Engineer: The target is a DinB-like domain-containing protein from Adhaeribacter, or possibly one domain of it: MLTKNQTGTYPAYFENYVAQLPDTDVFEVLAQQPQQLRALLHQVTEENAEKGYAPGKWSIKEVLGHLTDSDRIFAYRCLCISRHETQSLPGFDENTYVQYGDFNRRSLNDLISEFELARQSHLALFSSLNQEMLDQIGLANNKSVTAKALILITAGHTLHHLNILKDRYLNHLWTA

The starting nanobody is: EVQLVESGGGLVQAGGSLRLSCVASGITVEDSTLAWYRQPPGNERDWVATIMLLFPVYADSVKGRFTVSRDNAKNTLYLQMNSLEPEDTATYYCWDYLNQIWGQGTLVTVSS

Here is the predicted structure of the unmutated complex.
């Protein structure tokens, strides 16, 4: 059982993601999130999925692309650290990744399905880690982070964006 | 109308095995993310396992002893429970994440 109270070390930037998690097994949270995302977006039209809620904001499709990119990067960091990688793993510029990801060209269902497949792959990795692997400390963007913290960060990051989608993009008019 | 109906509960000796069924209507089990939860007497509902499209995830307390599976022809979710312990005594529920629907539950009692 891995909960937000058993985090190890992570950069302060991620505190808001981890703090938002429910006080339950993070594997339960991770397993629910793909269906929560699909349920949230199932009535959104392709046209509305290509819009942000304000000028300069990502579209729904771009948020989805970012979720999948981040899920892969956090899983890669978790993989490397669990394997005792000693080099600092690179950071990434999420705006540049979204810019070049061209997510609006793809269908909403394709993007949701890719997230679902990626998360299942990452859950297989996370479920394979023994306690020694979970407790490994490594460097990402030159800051200390434990492998198990990246599992919590993955769940918290997705929760953060689920809430933004619900509260900013889909509030009132898009689910009616 | 989504409906989930659990069955297969009963009294079993410690170390024994039991298979629970959750028959679904109004959804397709093959395409659904579904879960098993259990509620021990006088306690809160605990997560047991979730079956996603390709990969099941288990609570640590049941890992290696319990297996979830689907029978798509019967539109049924199963929970195979092996090496049962008295601590597994609970009412077992299936759950559909998309529609947020619980079944009615089936009681499992594991005696020493």
């Amino acid at each position: 059982m891995l909960t937000k109270n058993q985090t190890g070390t992570y950069p302060a930037y991620f505190e808001n993601y981890v703090a938002q998690l429910p006080d339950t097994d993070v594997f339960e949270v991770l397993a629910q999130q793909p269906q929560q995302l699909r349920a949230l977006l199932h009535q959104v039209t392709e046209e509305n999925a290509e819009k942000g809620y304000a000028p300069g904001k990502w579209s729904i499709k771009e948020v989805l692309g970012h979720l999948t990119d981040s899920d892969r990067i956090f899983a890669y960091r978790c993989l490397c650290i669990s394997r005792h990688e000693t080099q600092s793993l690179p950071g990434f510029d999420e705006n540049t990744y979204v810019q070049y990801g061209d997510f609006n060209r793809r269908s909403l269902n394709d993007l949701i399905s890719e997230f679902e497949l990626a998360r299942q792959s990452h859950l297989a990795l996370f479920s394979s880690l023994n306690q020694e692997m979970l407790d490994q400390i490594g460097l990402a963007n030159n800051k200390s982070v434990t492998a198990k913290a990246l599992i919590l960060i993955t769940a918290g990051h997705t929760l953060h964006h689920l809430n933004i989608l619900k509260d900013r993009y889909l509030n009132h008019l898009w689910t009616a | 109308e989504v409906q989930l109906v659990e069955s297969g509960g009963g009294l079993v000796q410690a170390g024994g095995s039991l298979r629970l069924s959750c028959v679904a209507s109004g959804i397709t089990v093959e395409d659904s993310t579904l879960a098993w939860y259990r509620q021990p007497p006088g306690n809160e509902r605990d997560w047991v396992a979730t079956i996603m499209l390709l990969f099941p995830v288990y609570a640590d307390s049941v890992k290696g002893r319990f297996t979830v599976s689907r029978d798509n022809a019967k539109n049924t979710l199963y929970l195979q429970m092996n090496s049962l312990e008295p601590e597994d005594t609970a009412t077992y529920y299936c759950w559909d994440y998309l529609n947020q629907i619980w079944g009615q539950g089936t009681l499992v009692t594991v005696s020493s």

Analyst: The structures and binding effects described here may be plausible, but all are computed rather than measured.

Engineer: Numbering sequentially along each chain, what does Q100E in the binder's CDR3 do?

Analyst: It is predicted to be advantageous, and this mutant becomes the incumbent, the best design so far. Neither Gln100 nor Glu100 keeps a steady contact with the target, and the binder's Met52 stops packing against target Pro34. The substitution adds a negative charge with little change in size, but the contacts do not explain the gain.

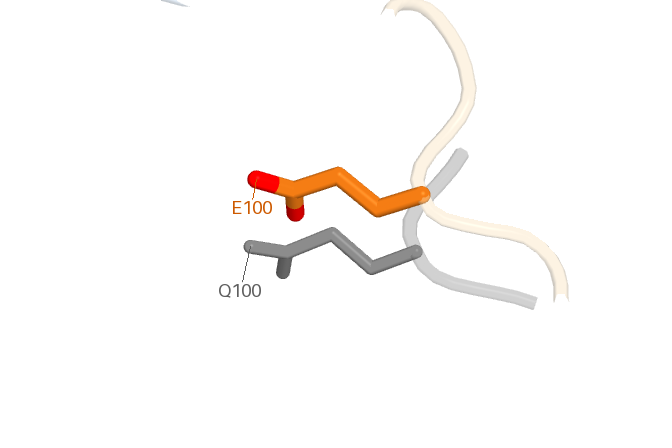
Close-up of Q100E, with no target residue near enough to draw; close-ups show the old side chain in gray, the new one in orange and target residues in blue. Throughout, dashed lines are the polar contacts of just the one model drawn; the text goes by what most predictions agree on, which may be fewer bonds.

Engineer: With Glu100 carried forward, how does L53Y in CDR2 fare?

Analyst: It is computed to be strongly unfavorable, so Leu53 stays. The leucine only grazes target Gln120, yet with tyrosine the binder cannot be placed on the target with confidence. A larger, rigid ring may be hard to fit into this part of the loop, though so light a contact says little about the cause.

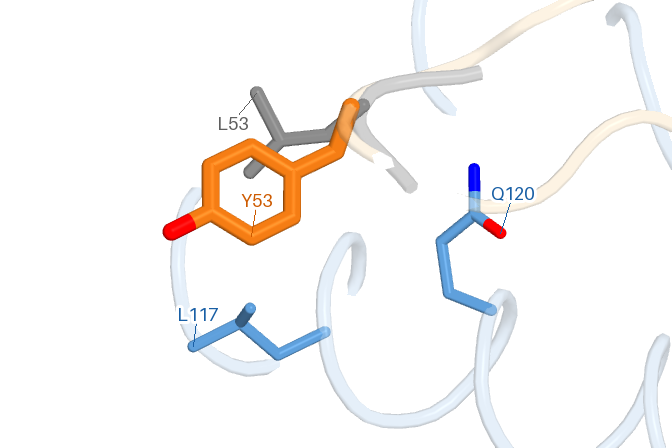
The L53Y substitution beside target Leu117 and Gln120.

Engineer: And L54E, one position along?

Analyst: That is predicted to be severely damaging, and it is dropped. The binder's Leu54 hydrogen-bonds to target Gln120 through its backbone, while the mutant has no reliable bound arrangement. Glutamate has the same backbone groups to offer, so I infer that replacing a hydrophobic side chain with a charged one disturbs the loop or suits the nearby target helix poorly.

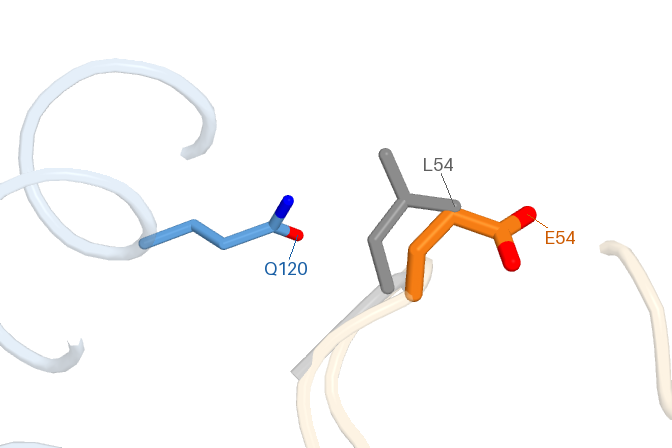
The L54E substitution with target Gln120.

Engineer: What about F55S, also in CDR2?

Analyst: The mutant is computed to be unfavorable, and the incumbent stands. The binder's Phe55 lies against Leu123, Ala124 and Ser127 on a target helix. With serine, the predicted complex becomes uncertain. A small polar side chain probably cannot cover that largely nonpolar patch as the phenyl ring does.

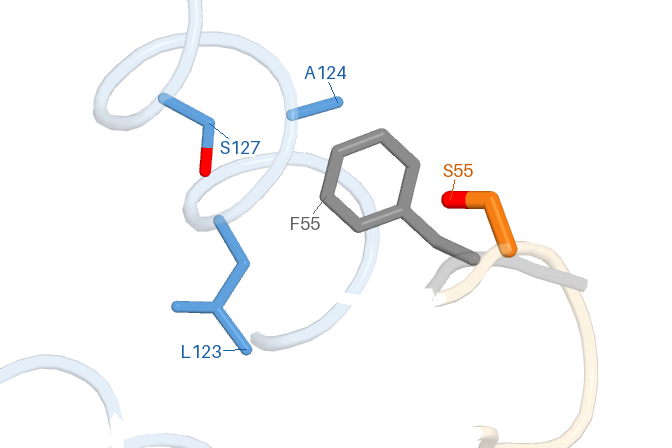
F55S shown with target Leu123, Ala124 and Ser127.

Engineer: What happens with P56I, the neighboring CDR2 position?

Analyst: P56I is predicted to be highly advantageous, and it joins Q100E in the incumbent. Neither the proline nor the isoleucine touches the target consistently, so direct contacts do not account for this. Proline restricts the backbone and lacks an amide hydrogen, whereas isoleucine suits an extended strand. The substitution might therefore help position the binder's Phe55 and Val57, which both meet the target, but that is conjecture.

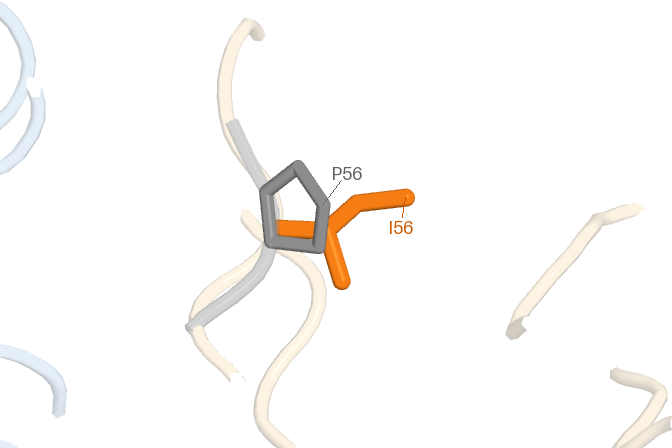
Close-up of P56I, with no target residue close enough to appear.

Engineer: Over in CDR1, how does T33E compare with that incumbent?

Analyst: It is computed to be very unfavorable and is not kept. The binder's Thr33 rests against target Gln35, and with glutamate no convincing complex emerges. Threonine is short and neutral, so a longer, charged side chain may crowd this helix. The target's nearby Glu28 could also make an added negative charge unwelcome.

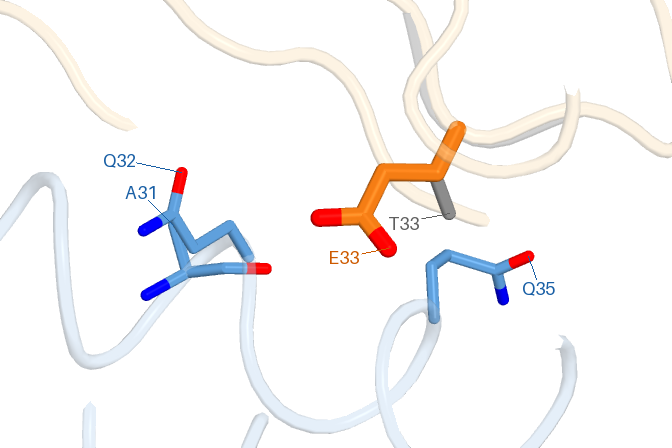
The T33E mutant laid onto the earlier design's pose, with target Ala31, Gln32 and Gln35.

Engineer: Back in CDR2, what does F55L give?

Analyst: Leucine is predicted to be tolerated, about level with the incumbent, which keeps Phe55. Leu55 still packs against target Leu123 and Ala124. It gives up phenylalanine's contact with target Ser127 and its backbone hydrogen bond to target Gln120, and the binder's Val57 loses touch with Leu123. Since those losses cost so little, hydrophobic cover of Leu123 and Ala124 looks like the main job of this position.

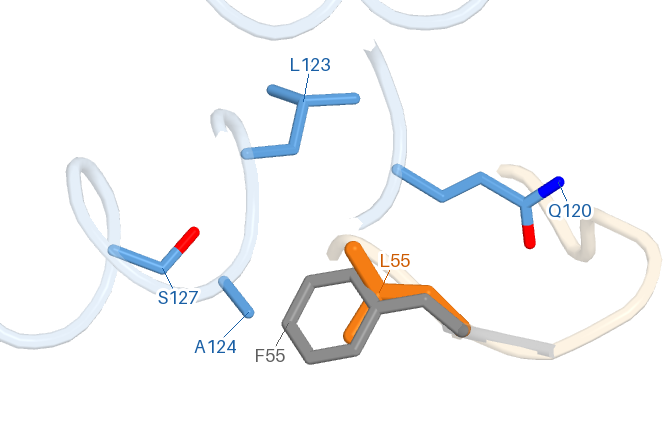
F55L alongside target Gln120, Leu123, Ala124 and Ser127.

Engineer: How about Y97T in CDR3?

Analyst: This substitution is computed to be favorable, making the incumbent Q100E+P56I+Y97T. Thr97 sits against target Gln32 and Gln35 just as Tyr97 does, so those contacts do not need an aromatic ring. The binder's framework residue Tyr37 also regains a hydrogen bond to Gln32 that is present in the starting design. The smaller threonine may leave that glutamine room to orient toward Tyr37.

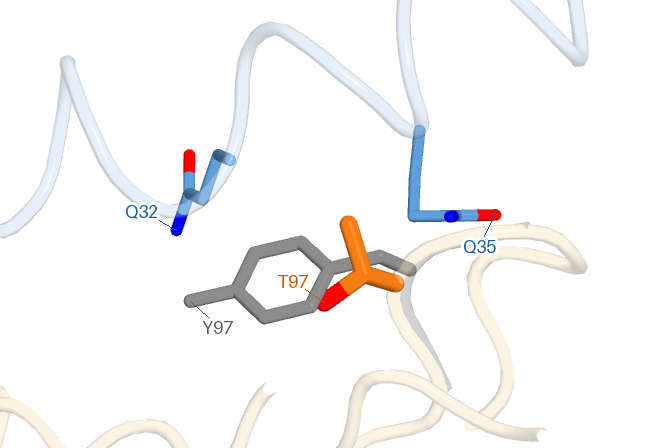
The Y97T substitution with target Gln32 and Gln35.

Engineer: What is the effect of T50N, at the start of CDR2?

Analyst: It is predicted to be highly damaging, so the threonine remains. The binder's Thr50 packs against target Ala31, whereas the asparagine mutant finds no dependable placement. Alanine's side chain is just a methyl group, which threonine can meet with a methyl of its own. Asparagine's polar amide is likely a poorer match in both shape and chemistry.

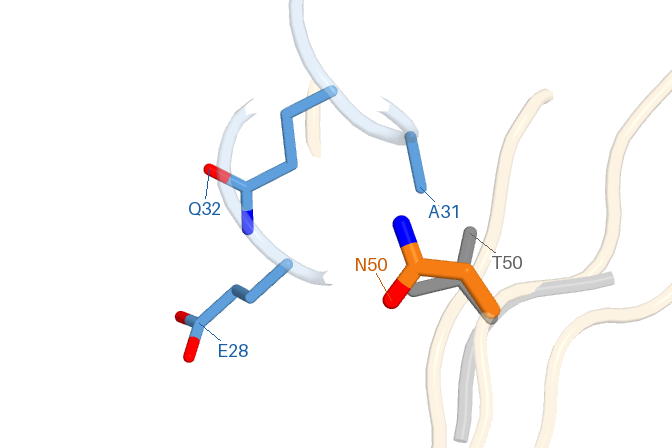
T50N among target Glu28, Ala31 and Gln32.

Engineer: And F55D in CDR2?

Analyst: Aspartate there is computed to be strongly unfavorable and is discarded. Phe55's packing against target Leu123, Ala124 and Ser127 disappears, along with its backbone hydrogen bond to Gln120, and Asp55 makes no lasting contact in return. The binder also shifts on the target, with its Thr97 leaving target Gln35 and its Leu98 leaving target Arg38. Burying a carboxylate against a nonpolar surface is costly, which plausibly explains a disturbance that reaches as far as CDR3.

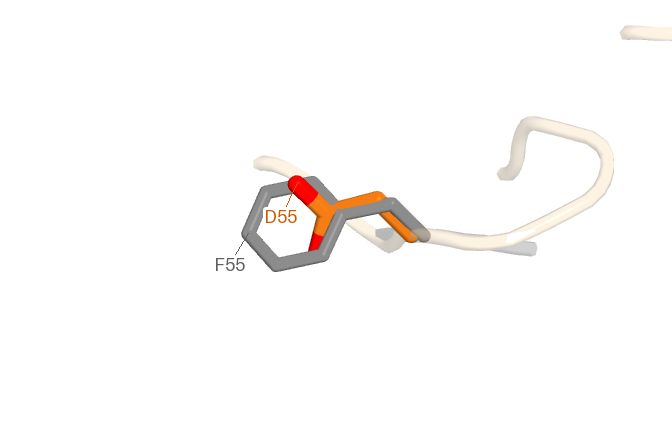
F55D with the old binder laid onto the new pose and no target residue near enough to draw.

Engineer: How does F55S fare now that Ile56 and Thr97 are in place?

Analyst: Against this incumbent it is predicted to be severely damaging, and Phe55 stays. Ser55 does form a hydrogen bond to the backbone of target Gln120, but the ring's packing against Leu123, Ala124 and Ser127 is gone. A polar contact apparently cannot make up for that lost cover. Serine is unfavorable in both backgrounds, which strengthens the inference.

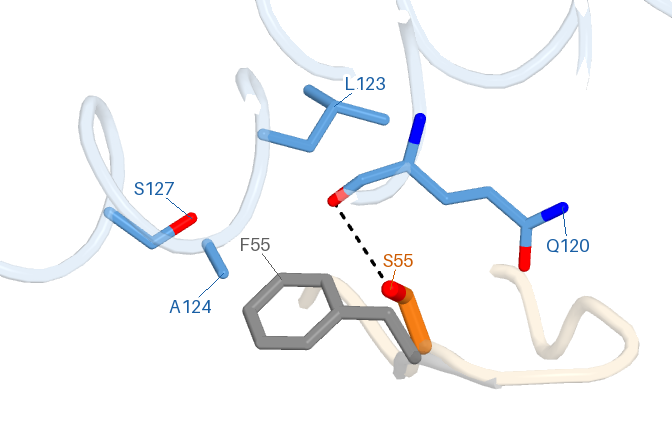
F55S shown with target Gln120, Leu123, Ala124 and Ser127.

Engineer: What does F55Y do at the same position?

Analyst: It is computed to be very unfavorable, leaving the incumbent unchanged. Tyrosine adds only a hydroxyl to the ring that lies on target Leu123, Ala124 and Ser127, yet the mutant has no well-defined position on the target. The hydroxyl may lack room, or it may be buried without a partner. Given that leucine is tolerated, a nonpolar side chain that fits seems to matter more than aromaticity.

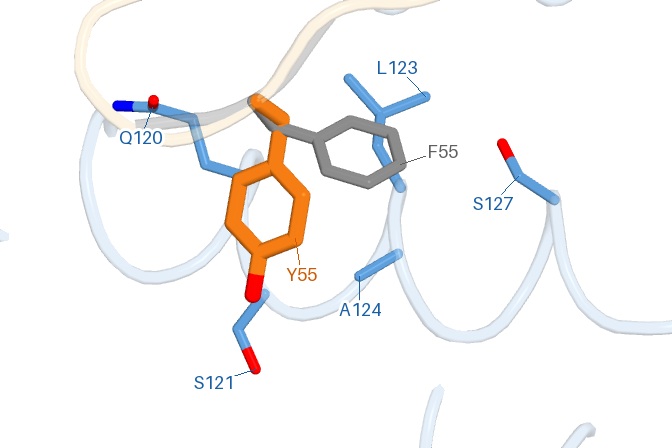
The F55Y mutant laid onto the earlier design's pose, with target Gln120, Ser121, Leu123, Ala124 and Ser127.

Engineer: How does L54A in CDR2 turn out?

Analyst: Alanine is predicted to be highly damaging, so Leu54 is retained. Leucine's steady link to the target is its backbone hydrogen bond to Gln120, which alanine could make in principle, but the mutant's binding mode is unresolved. The contacts alone do not explain this. Taken with L54E, it suggests that hydrophobic bulk here helps support the loop or shield its hydrogen bonds from water.

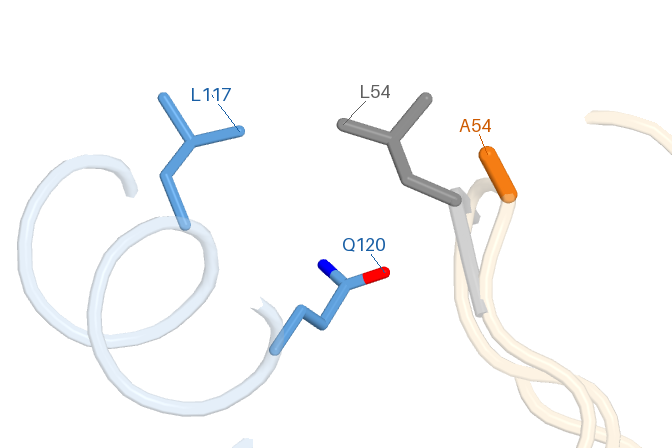
The L54A mutant laid onto the earlier design's pose, with target Leu117 and Gln120.

Engineer: What about T50G in CDR2?

Analyst: That mutant is computed to be strongly unfavorable and is set aside. Glycine removes the side chain that meets target Ala31, and no trustworthy complex is predicted. It may leave a gap and loosen the binder's strand as well. Asparagine and glycine both lack threonine's compact, branched shape, which may be what this spot needs.

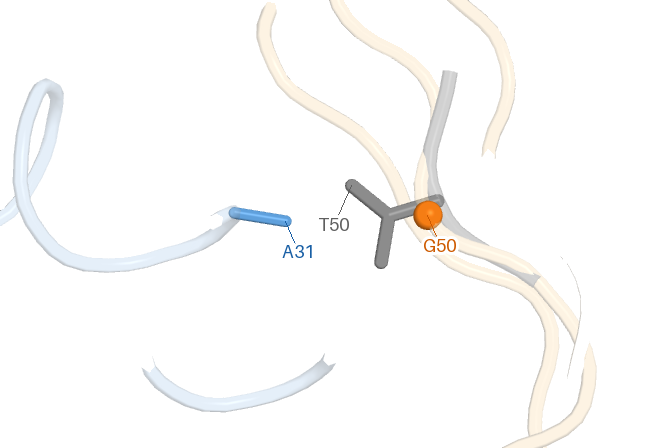
The T50G mutant laid onto the earlier design's pose, with target Ala31.

Engineer: And F55P, in the same loop?

Analyst: Proline is predicted to be severely damaging, and the incumbent holds. Where Phe55 has a backbone hydrogen bond to target Gln120 and covers Leu123, Ala124 and Ser127, the mutant cannot be positioned reliably. Proline is nonpolar, but it probably reaches too little of that patch. It also removes the backbone amide hydrogen and may bend the loop out of shape.

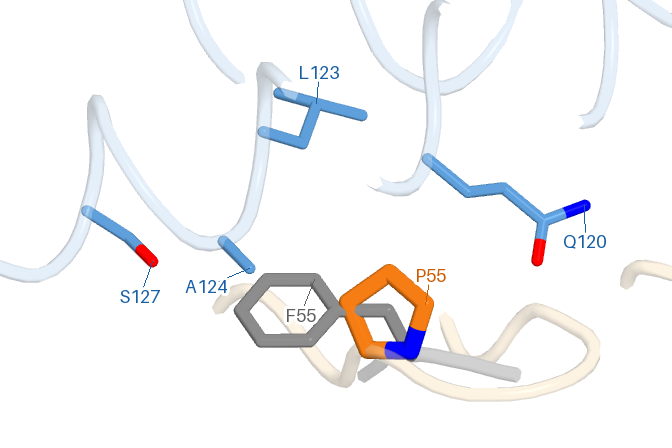
F55P beside target Gln120, Leu123, Ala124 and Ser127.

Engineer: What comes of L54F in CDR2?

Analyst: It is predicted to be tolerated, with no clear gain or loss, so the incumbent keeps Leu54. Phe54 preserves the backbone hydrogen bond to target Gln120 and adds packing against target Leu117 and Gln120. That fits the idea that this position needs a sizable hydrophobic side chain, and it shows that added contacts need not improve predicted binding.

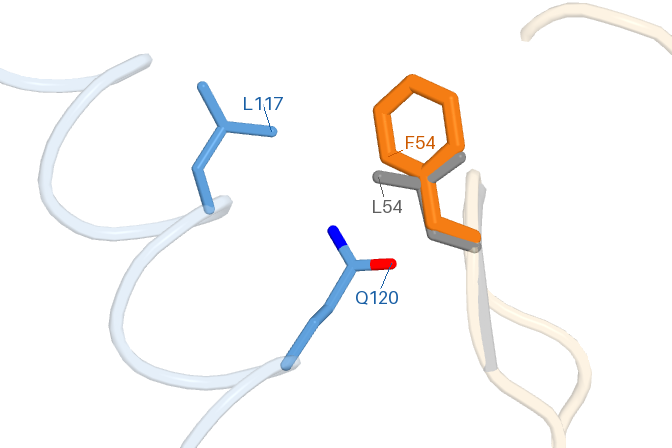
The L54F substitution with target Leu117 and Gln120.

Engineer: Which design is best overall?

Analyst: The mutant carrying P56I+Y97T+Q100E is computed to be far more favorable than the starting nanobody, and its interface is predicted with confidence. Its sequence is: EVQLVESGGGLVQAGGSLRLSCVASGITVEDSTLAWYRQPPGNERDWVATIMLLFIVYADSVKGRFTVSRDNAKNTLYLQMNSLEPEDTATYYCWDTLNEIWGQGTLVTVSS

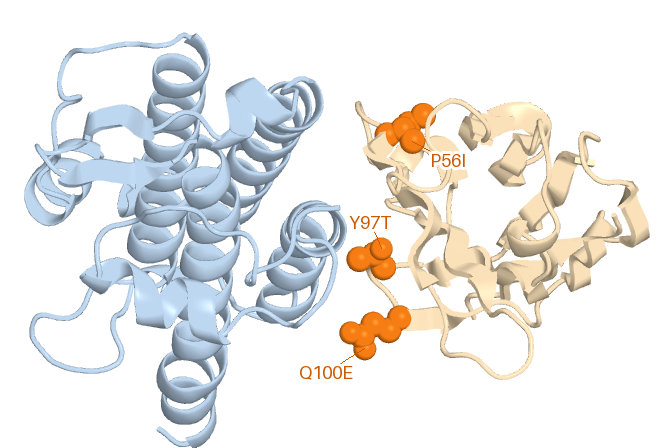
The whole final complex, with the target in pale blue, the binder in pale orange and the side chains that differ from the start as orange spheres.

Engineer: So what does this target want from a binder?

Analyst: The predictions favor a binder that spans two helical stretches of the target. On the stretch from Gln120 to Ser127, CDR2 carries the interface. The backbones of the binder's Leu53, Leu54 and Phe55 hydrogen-bond to target Gln120, while its Met52, Phe55 and Val57 gather around target Leu123.

On the stretch from Phe27 to Ala39, the framework and all three CDRs contribute. The binder's Trp47 lies against target Phe27, Glu28 and the nearby Asp25, and its Tyr37 hydrogen-bonds to Glu28 and Gln32. Its Thr50 meets target Ala31, its Thr33 and Thr97 meet Gln35, and its Leu98 reaches Arg38 and Ala39. The binder's Asp60 also hydrogen-bonds to the backbone of target Met1. Tyr37, Trp47, Met52, Val57, Asp60 and Leu98 are never varied, so their importance is inferred from contacts alone.

For the binder's side chains, the predictions favor phenylalanine or leucine at both 54 and 55, leucine at 53, and threonine at 33, 50 and 97. They also favor isoleucine over proline at 56 and glutamate over glutamine at 100, so positions without steady target contacts deserve attention too. They argue against serine, aspartate, proline or tyrosine at 55, alanine or glutamate at 54, tyrosine at 53, asparagine or glycine at 50, and glutamate at 33.